The bacterial protein NrfJ poses a problem of mixed chemistry. At the site in question, strands and their adjoining loops display aromatic rings and methionines beside hydroxyls, a lysine and backbone polar groups. A binder must cover nonpolar surface while compensating any polar group it takes away from water. Here the candidate is a helical minibinder of 92 residues. The structures and binding effects described, however plausible, are computed rather than measured.

Target sequence: MMAKLVKLAAVATLALGMSSAWAQGVVHEGTVVDTMNGGGYTYVQIKEADSTFWAAGPEAEVKKGDKVAVVEQMWMNQFTSKTLNRTFDKLLFVGKIEKK

Starting binder: SLEEKILEILSFFLSEEDAREVLRLLVENRPDEAAKIFLKNGYDSEDVFSIMMLFIKLVEAYQAGGEPGSPEAVKIIRKLLAKVREIRRRMQ

Modelled complex:
């Protein structure tokens, strides 16, 4: 019981630092420039006002020209998809690709 | 506890030391650093992507006070254990 209470307090402290995380995560909104599916995931190239980047998340029905929103979970460098036979210099993992 | 279960599953992939470090990094919302530990241990990028997506969700359930027997945790744990079997089969 005491261990659970201490862990709950520690979790609450870390959660305030990171957790509003799913609610406070960096949101990217933009237009799909390219898209492909591989390995059970959807990869989308998203154009924001100043930049273009690749993101990948659970399969979603999106096409070139769609407006989408994604929330950052993790950036990875040099990500290789064997399914697509492609290496992304930088790829954003997202929990969901939401069509607007 | 769900923490102990998370460490148990991580230890299928990593040494005990690395498993504890991954859990710490995920709790601290540093999943990119956690993924690098898997990559350093020789795991394939697509496998790391899939297991990281599942571990992130499981740690979120833990931080929300979830128990290992809850429906959400059980679903995620089952998917992770299936990934353990799949990855071990390919690396033989």
């Amino acid at each position: 019981m005491m261990a659970k209470l201490v862990k709950l307090a520690a979790v609450a402290t870390l959660a305030l630092g990171m957790s509003s995380a799913w609610a406070q995560g960096v949101v990217h909104e933009g237009t799909v420039v390219d898209t492909m599916n591989g390995g059970g995931y959807t990869y989308v190239q998203i154009k924001e006002a100043d930049s273009t980047f690749w993101a990948a998340g659970p399969e979603a029905e999106v096409k070139k020209g769609d407006k989408v929103a994604v929330v950052e979970q993790m950036w990875m460098n040099q990500f290789t998809s064997k399914t697509l036979n492609r290496t992304f210099d930088k790829l954003l993992f997202v929990g969901k690709i939401e069509k607007k | 506890s769900l923490e102990e279960k998370i460490l148990e599953i991580l230890s299928f992939f990593l040494s005990e030391e690395d498993a504890r470090e991954v859990l710490r990094l995920l709790v601290e919302n540093r999943p990119d650093e956690a993924a690098k530990i898997f990559l350093k241990n020789g795991y394939d990028s697509e496998d790391v992507f899939s297991i990281m997506m599942l571990f992130i969700k499981l740690v979120e359930a833990y931080q929300a006070g979830g128990e290992p027997g809850s429906p959400e945790a059980v679903k995620i744990i089952r998917k992770l254990l299936a990934k353990v079997r799949e990855i071990r089969r390919r690396m033989q």

The starting design serves as the first running best, and every substitution is in the binder. Round 1 combines p.Leu26Phe in helix 2 with p.Tyr62Phe in helix 4, replacing residues that have no lasting contact with NrfJ. In the prediction, the pair appears to compromise binding. No reliable binding mode emerges, and the contacts do not explain the loss.

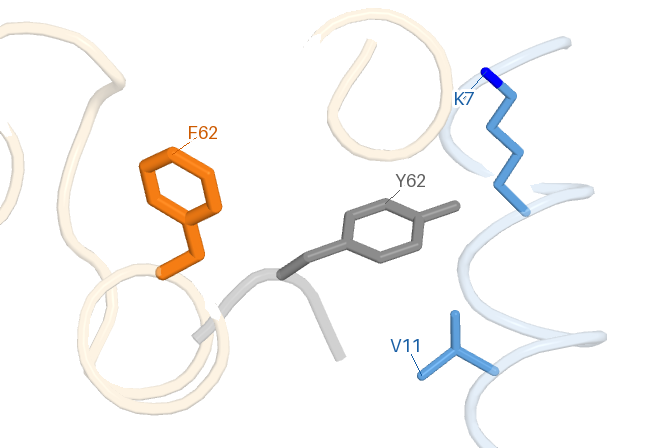
p.Tyr62Phe overlaid on the earlier pose, with the old side chain gray, the new one orange, and target Lys7 and Val11 blue. Each close-up shows one of several predicted models, with close polar atoms joined by dashes; some don't hold up in repeat predictions, and the text doesn't count them.

Round 2 makes p.Leu39Tyr in helix 3, with p.Glu46Trp and p.Met52Leu in helix 4. Leu39 grazes target Met76, Met52 rests on target Met74, and Glu46 hydrogen-bonds to target Ser81 and Thr83 and to the backbone of Lys82 and Thr83. The variant is flagged as probably looser than the running best in the model. Its placement is uncertain. An indole cannot accept hydrogen bonds as a carboxylate does, which may contribute, though any of the three changes could be responsible.

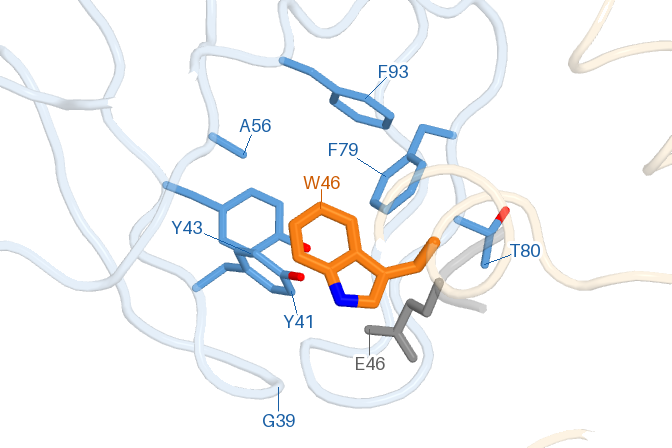
p.Glu46Trp overlaid on the earlier pose, near target Tyr41, Tyr43, Phe79 and Phe93.

Round 3 pairs p.Leu26Gly, away from the interface, with p.Glu46Arg, at that same hydrogen-bonding glutamate. Predicted binding is impaired, and no dependable complex results. Arginine would bring positive charge near target Lys82, while glycine may destabilize helix 2.

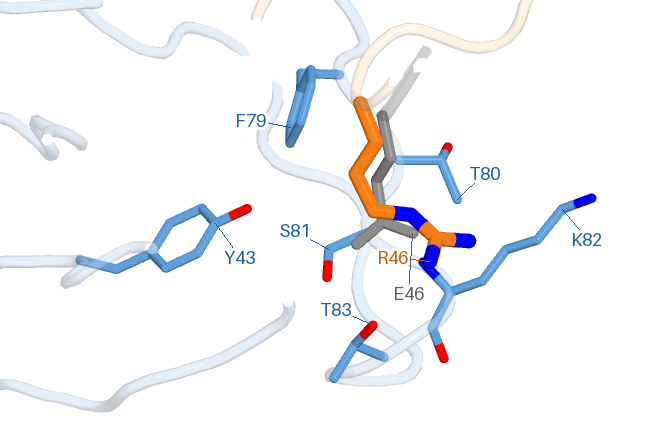
p.Glu46Arg overlaid on the earlier pose, near target Ser81, Lys82 and Thr83.

Round 4 tests p.Phe49Arg alone. This helix 4 phenylalanine lies against target Tyr41, Ala56, Phe79 and Phe93. After the substitution, the binder is expected to hold on more loosely than the running best does. The new contacts are unresolved, but burying a charge among these largely nonpolar side chains is probably costly.

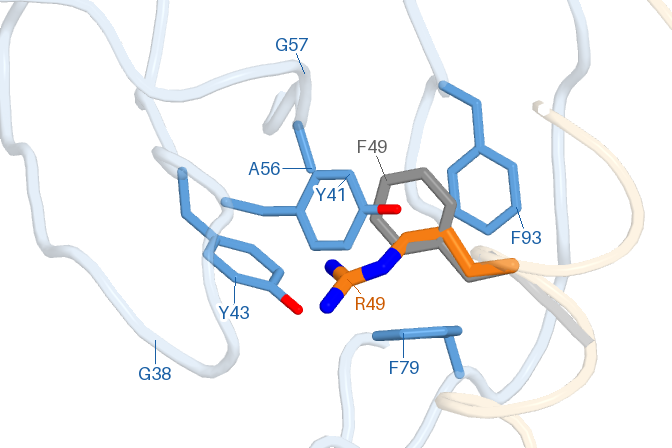
p.Phe49Arg overlaid on the earlier pose, among target Tyr41, Ala56, Phe79 and Phe93.

Round 5 introduces p.Val27Glu in helix 2 and p.Asn29Arg in the following loop, where neither original residue steadily engages NrfJ. By the calculation, the pair appears neutral. Arg29 now meets target Ala21 and Trp22, and binder Ile56 and Glu60 also reach Trp22. These contacts outside the main site bring no evident advantage, and the starting design stays.

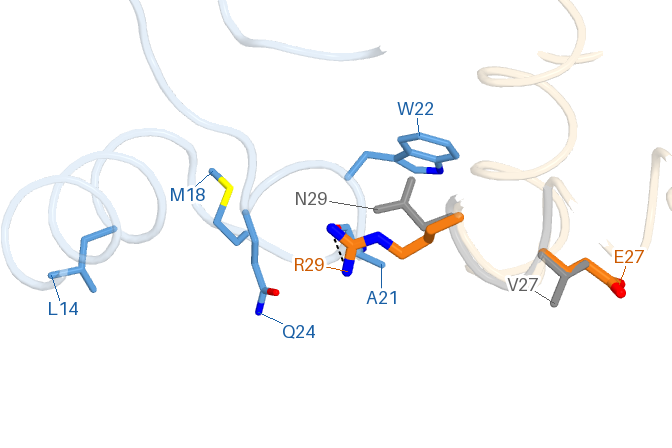
p.Asn29Arg and p.Val27Glu, with target Met18, Ala21 and Trp22.

Round 6 applies p.Phe49Ala, removing the ring that touches target Tyr41, Ala56, Phe79 and Phe93. The model marks this variant as probably tighter than the running best, and it is carried forward.

Ala49 still touches Phe79 and Phe93, but the binder shifts. Its Asp32 gains a hydrogen bond to the backbone of target Trp75, and its Glu46 settles against Phe79. In exchange, binder Ala35 leaves target Met74, binder Asp44 loses its packing against Lys82 while keeping their salt bridge, and Glu46 gives up a hydrogen bond to Thr83. The likely explanation is that a methyl group lets helix 4 seat more favorably on a surface already crowded with rings.

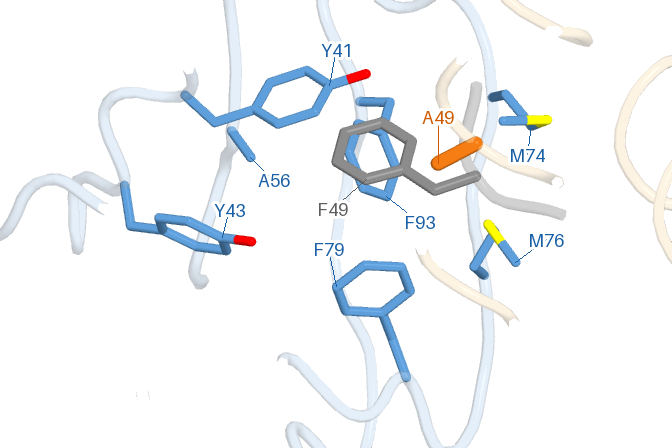
p.Phe49Ala, with target Tyr41, Ala56, Phe79 and Phe93.

Round 7 combines p.Asp32Met, p.Asp44Gln and p.Met52Lys. Asp32, in helix 3, bonds to the target's Trp75 backbone, loop residue Asp44 pairs with its Lys82, and Met52 covers its Met74. Computed binding is severely impaired, with no trustworthy pose. Each substitution removes chemistry suited to its partner, so the loss may be shared among a hydrogen bond, a salt bridge and a nonpolar contact.

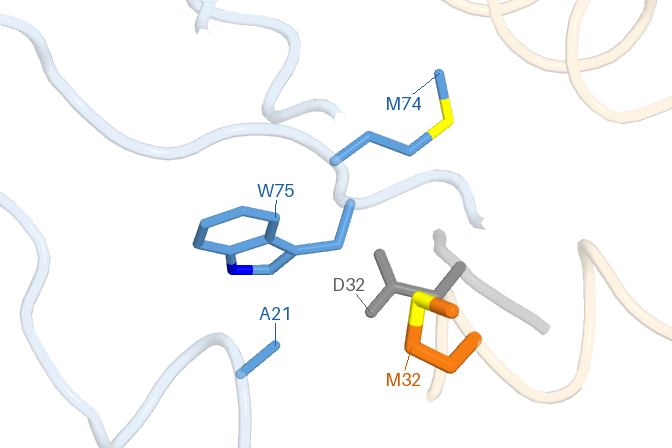
p.Asp32Met overlaid on the earlier pose, near target Met74 and Trp75.

Round 8 makes p.Asp32Ser and p.Ser45Thr. The aspartate bonds to the backbone of target Trp75, and the serine, in helix 4, touches target Phe79. With both changes, the binder is predicted to grip more tightly than the running best does, and both are kept. Ser32 preserves the backbone bond, so that bond needs no charge. Thr45 retains Phe79, reaches target Met76 and hydrogen-bonds to the backbone of Thr80. Its added methyl plausibly improves packing and orients the hydroxyl, although its share of the gain is not isolated.

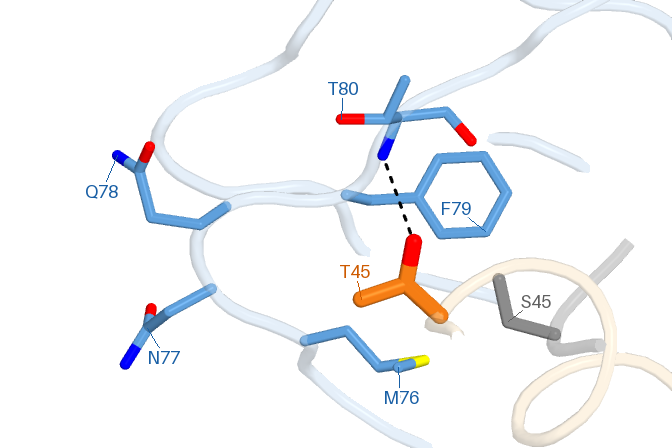
p.Ser45Thr, with target Met76, Phe79 and Thr80.

Round 9 brings p.Leu39Trp and p.Glu46His. Leu39 now lies against target Met76, while Glu46 contacts target Phe79, Ser81 and Lys82 and bonds to the Lys82 backbone. As modelled, the pair appears to compromise binding greatly. No clear arrangement is found. Tryptophan may crowd Met76, and histidine may fail to reproduce the glutamate's backbone bond.

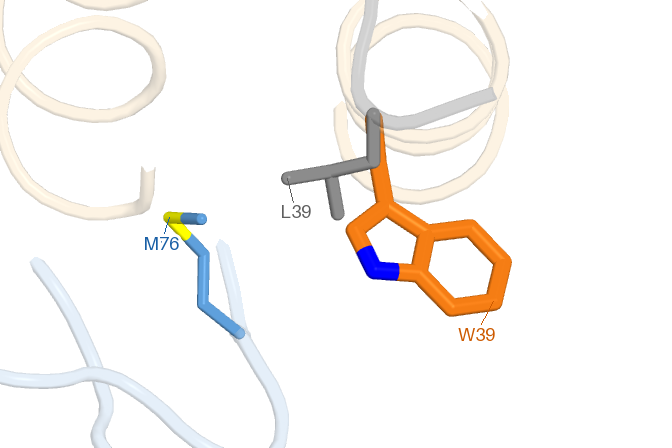
p.Leu39Trp overlaid on the earlier pose, beside target Met76.

Round 10 joins p.Glu3Ile in helix 1, p.Lys40Ala in helix 3 and p.Glu60Gln in helix 4. Of the old residues, only Glu60 brushes the target, at Gln73. The prediction flags the trio as probably tighter than the running best, and all three are adopted. Gln60 remains a marginal contact and the other two stay clear of NrfJ, but binder Ile56 now meets target Met74. The benefit may be indirect, since contacts at the substituted positions do not account for it.

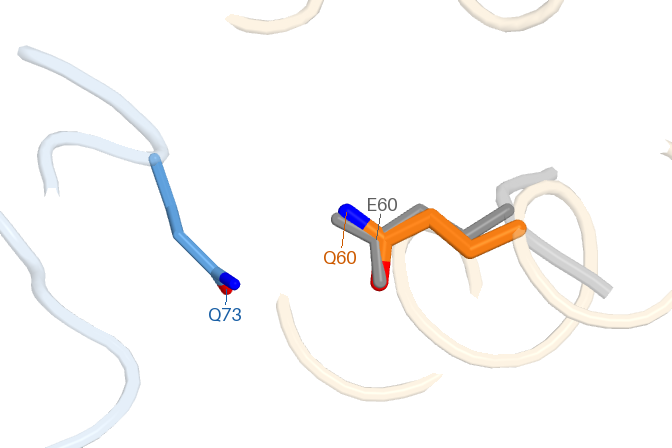
p.Glu60Gln, beside target Gln73.

Round 11 tries p.Leu39Glu with p.Glu46Arg, replacing the leucine on target Met76 and the glutamate bonded to the target's Lys82 backbone. Predicted binding is greatly impaired, and the binder cannot be placed reliably. A carboxylate is probably a poor neighbor for methionine, and arginine offers hydrogen-bond donors where glutamate supplies an acceptor.

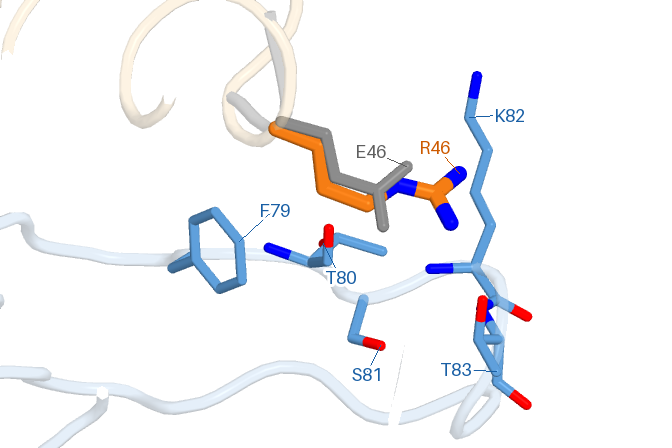
p.Glu46Arg overlaid on the earlier pose, near target Phe79, Ser81 and Lys82.

Round 12 alters helix 3 with p.Ser32Glu and p.Ala34Gly. Ser32 bonds to the backbone of target Trp75, whereas Ala34 has no persistent target partner. Afterward, the modelled binder holds on more tightly than the running best does, and takes its place. Glu32 keeps the bond and adds packing against target Met74 and Trp75, although binder Leu39 loses touch with Met76. The longer side chain may help by laying its methylenes along the strand. Gly34 makes no steady contact, but could contribute indirectly.

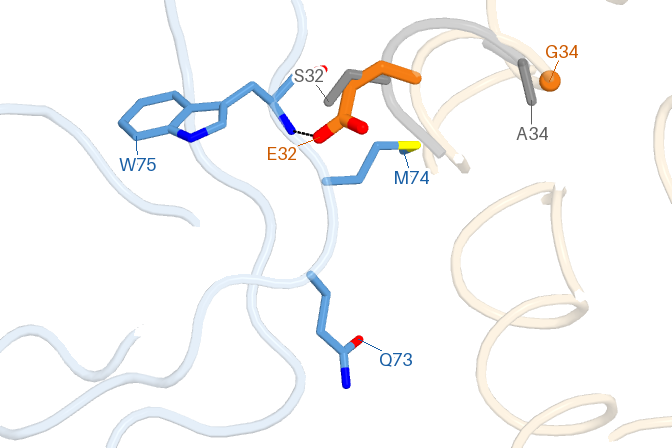
p.Ser32Glu and p.Ala34Gly, with target Gln73, Met74 and Trp75.

Round 13 combines p.Leu39Lys, p.Ser50Ala and p.Gly69Ser. Leu39 and loop residue Gly69 lack stable target contacts, and Ser50, in helix 4, only skims target Tyr41. In the computation, the set appears neutral, and it is not retained. The binder shifts, Lys39 bonds to the backbone of target Asn77, Ala50 still skims Tyr41, and Ser69 stays unengaged. The new bond may do little more than replace one to water.

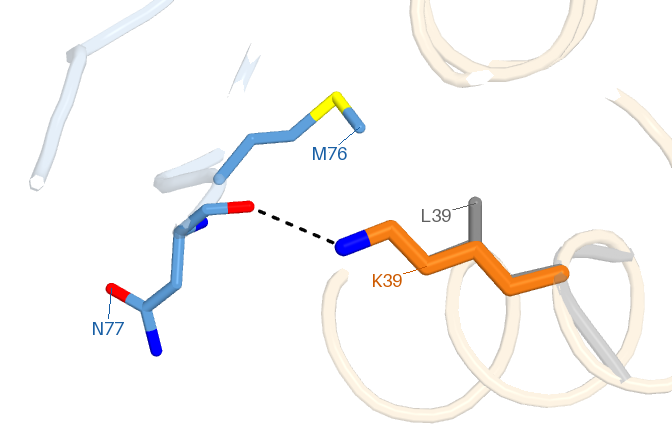
p.Leu39Lys, with the old binder overlaid on the new pose, near target Met76 and Asn77.

Round 14 makes p.Glu32Ile and p.Glu46Ile. Glu32 lies along target Met74 and Trp75, Glu46 along target Phe79 through Lys82, and each bonds to the backbone there. The variant registers as probably far looser than the running best in the model. Its geometry is undetermined, but isoleucine side chains cannot hydrogen-bond, so two polar anchors may be lost together.

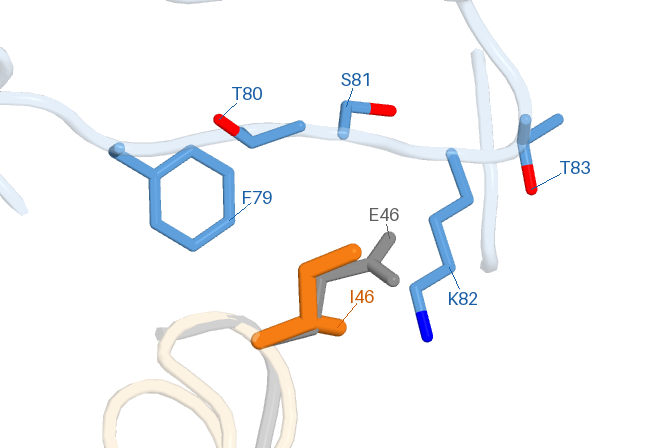
p.Glu46Ile overlaid on the earlier pose, near target Phe79, Ser81 and Lys82.

Round 15 isolates p.Ala49Ile, at the methyl group facing target Phe79 and Phe93. Expected binding is sharply impaired, and no convincing pose remains. Nonpolar character alone seems insufficient here: a larger, branched side chain probably keeps helix 4 from seating as it does with alanine.

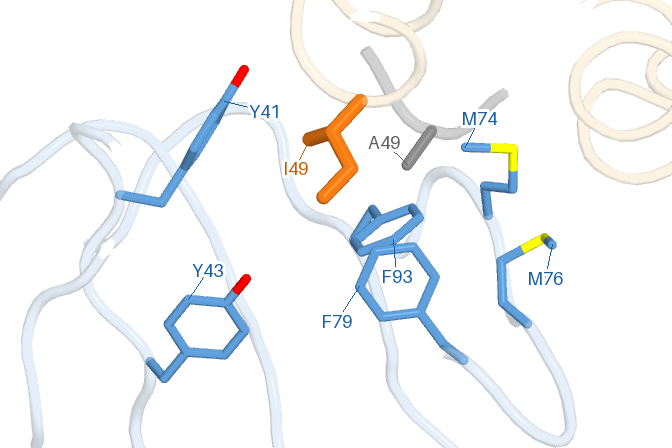
p.Ala49Ile, with target Tyr41, Phe79 and Phe93.

Round 16 changes helix 4 through p.Glu46Asp, p.Ser50Ala and p.Lys57Ala. Glu46 holds the target's Lys82 backbone, while Ser50 and Lys57 lightly touch target Tyr41 and Gly95, respectively. After these substitutions, the binder is predicted to hold on far more loosely than the running best does. The new contacts cannot be assigned. Aspartate keeps the charge but is one methylene shorter, so reach may matter. p.Ser50Ala also occurs in the neutral round 13, making it a less likely cause, but p.Lys57Ala cannot be excluded.

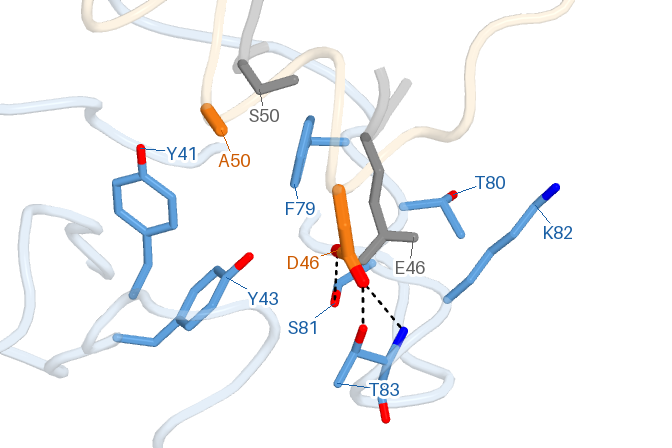
p.Glu46Asp and p.Ser50Ala, with target Tyr41, Ser81 and Lys82.

Round 17 pairs p.Glu32Ile with p.Ala49Met, replacing the glutamate on target Met74 and Trp75 and the alanine on target Phe79 and Phe93. According to the model, binding appears badly compromised, with no well-defined complex. Even flexible methionine may be too large here, though losing the glutamate's bond to the Trp75 backbone could also explain the result.

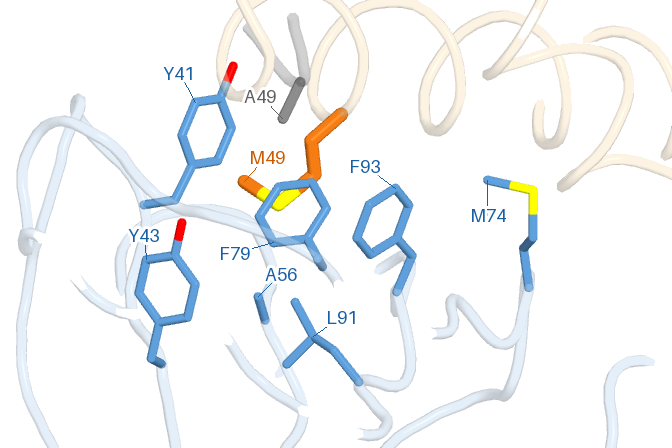
p.Ala49Met, with target Tyr41, Phe79 and Phe93.

Round 18 makes p.Val48Met and p.Met53Val in helix 4. Val48 touches target Met76, and Met53 spreads across target Gln73, Met74, Phe93 and Val94. The calculation flags this exchange as probably much looser than the running best, and leaves its pose unsettled. Composition is unchanged, so placement likely matters: valine may leave a gap at position 53, while methionine may crowd position 48.

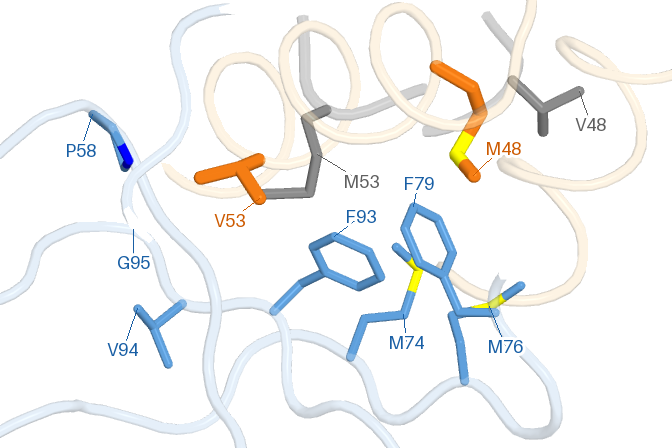
p.Met53Val and p.Val48Met, with target Met74, Met76, Phe93 and Val94.

The best design overall comes from round 12 and carries p.Glu3Ile, p.Asp32Glu, p.Ala34Gly, p.Lys40Ala, p.Ser45Thr, p.Phe49Ala and p.Glu60Gln relative to the start. It is predicted to bind far better than the starting design, with a confidently modelled interface.

Final binder: SLIEKILEILSFFLSEEDAREVLRLLVENRPEEGAKIFLANGYDTEDVASIMMLFIKLVQAYQAGGEPGSPEAVKIIRKLLAKVREIRRRMQ

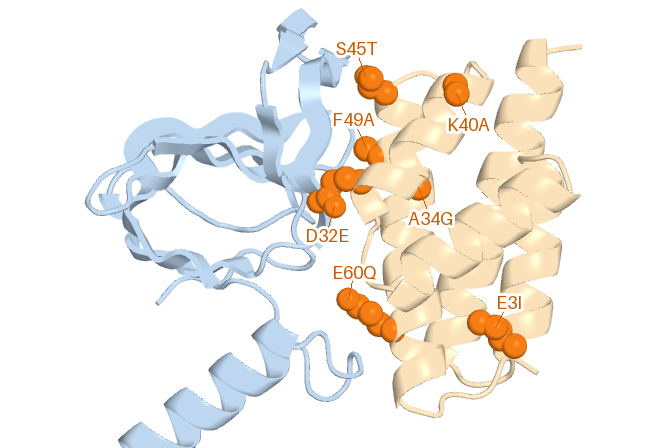
The whole final complex, with NrfJ pale blue, the binder pale orange, and side chains that differ from the start as orange spheres.

The predictions favor a binder whose helix 4 fits closely over target Met74, Met76, Phe79 and Phe93. The clearest preference is for a small side chain at binder position 49, where alanine outperforms phenylalanine and isoleucine, and arginine does worse than phenylalanine. Around it, binder Thr45 combines packing with a bond to the target's Thr80 backbone, Val48 meets Met76, and the long Met53 reaches Phe93 and Val94. Binder Pro31, Met52 and Ile56 provide nonpolar cover for target Met74.

At the margins, the favored polar groups engage the target's backbone: binder Glu32 bonds to Trp75, as aspartate and serine also can, and binder Glu46 bonds to Lys82, whose charge pairs with binder Asp44. Every variant that replaces Glu46 fares worse, although each carries other substitutions too. The predictions thus argue for keeping that glutamate, and against bulk or charge at position 49, purely nonpolar side chains at position 32, and assuming that an added peripheral contact means tighter binding.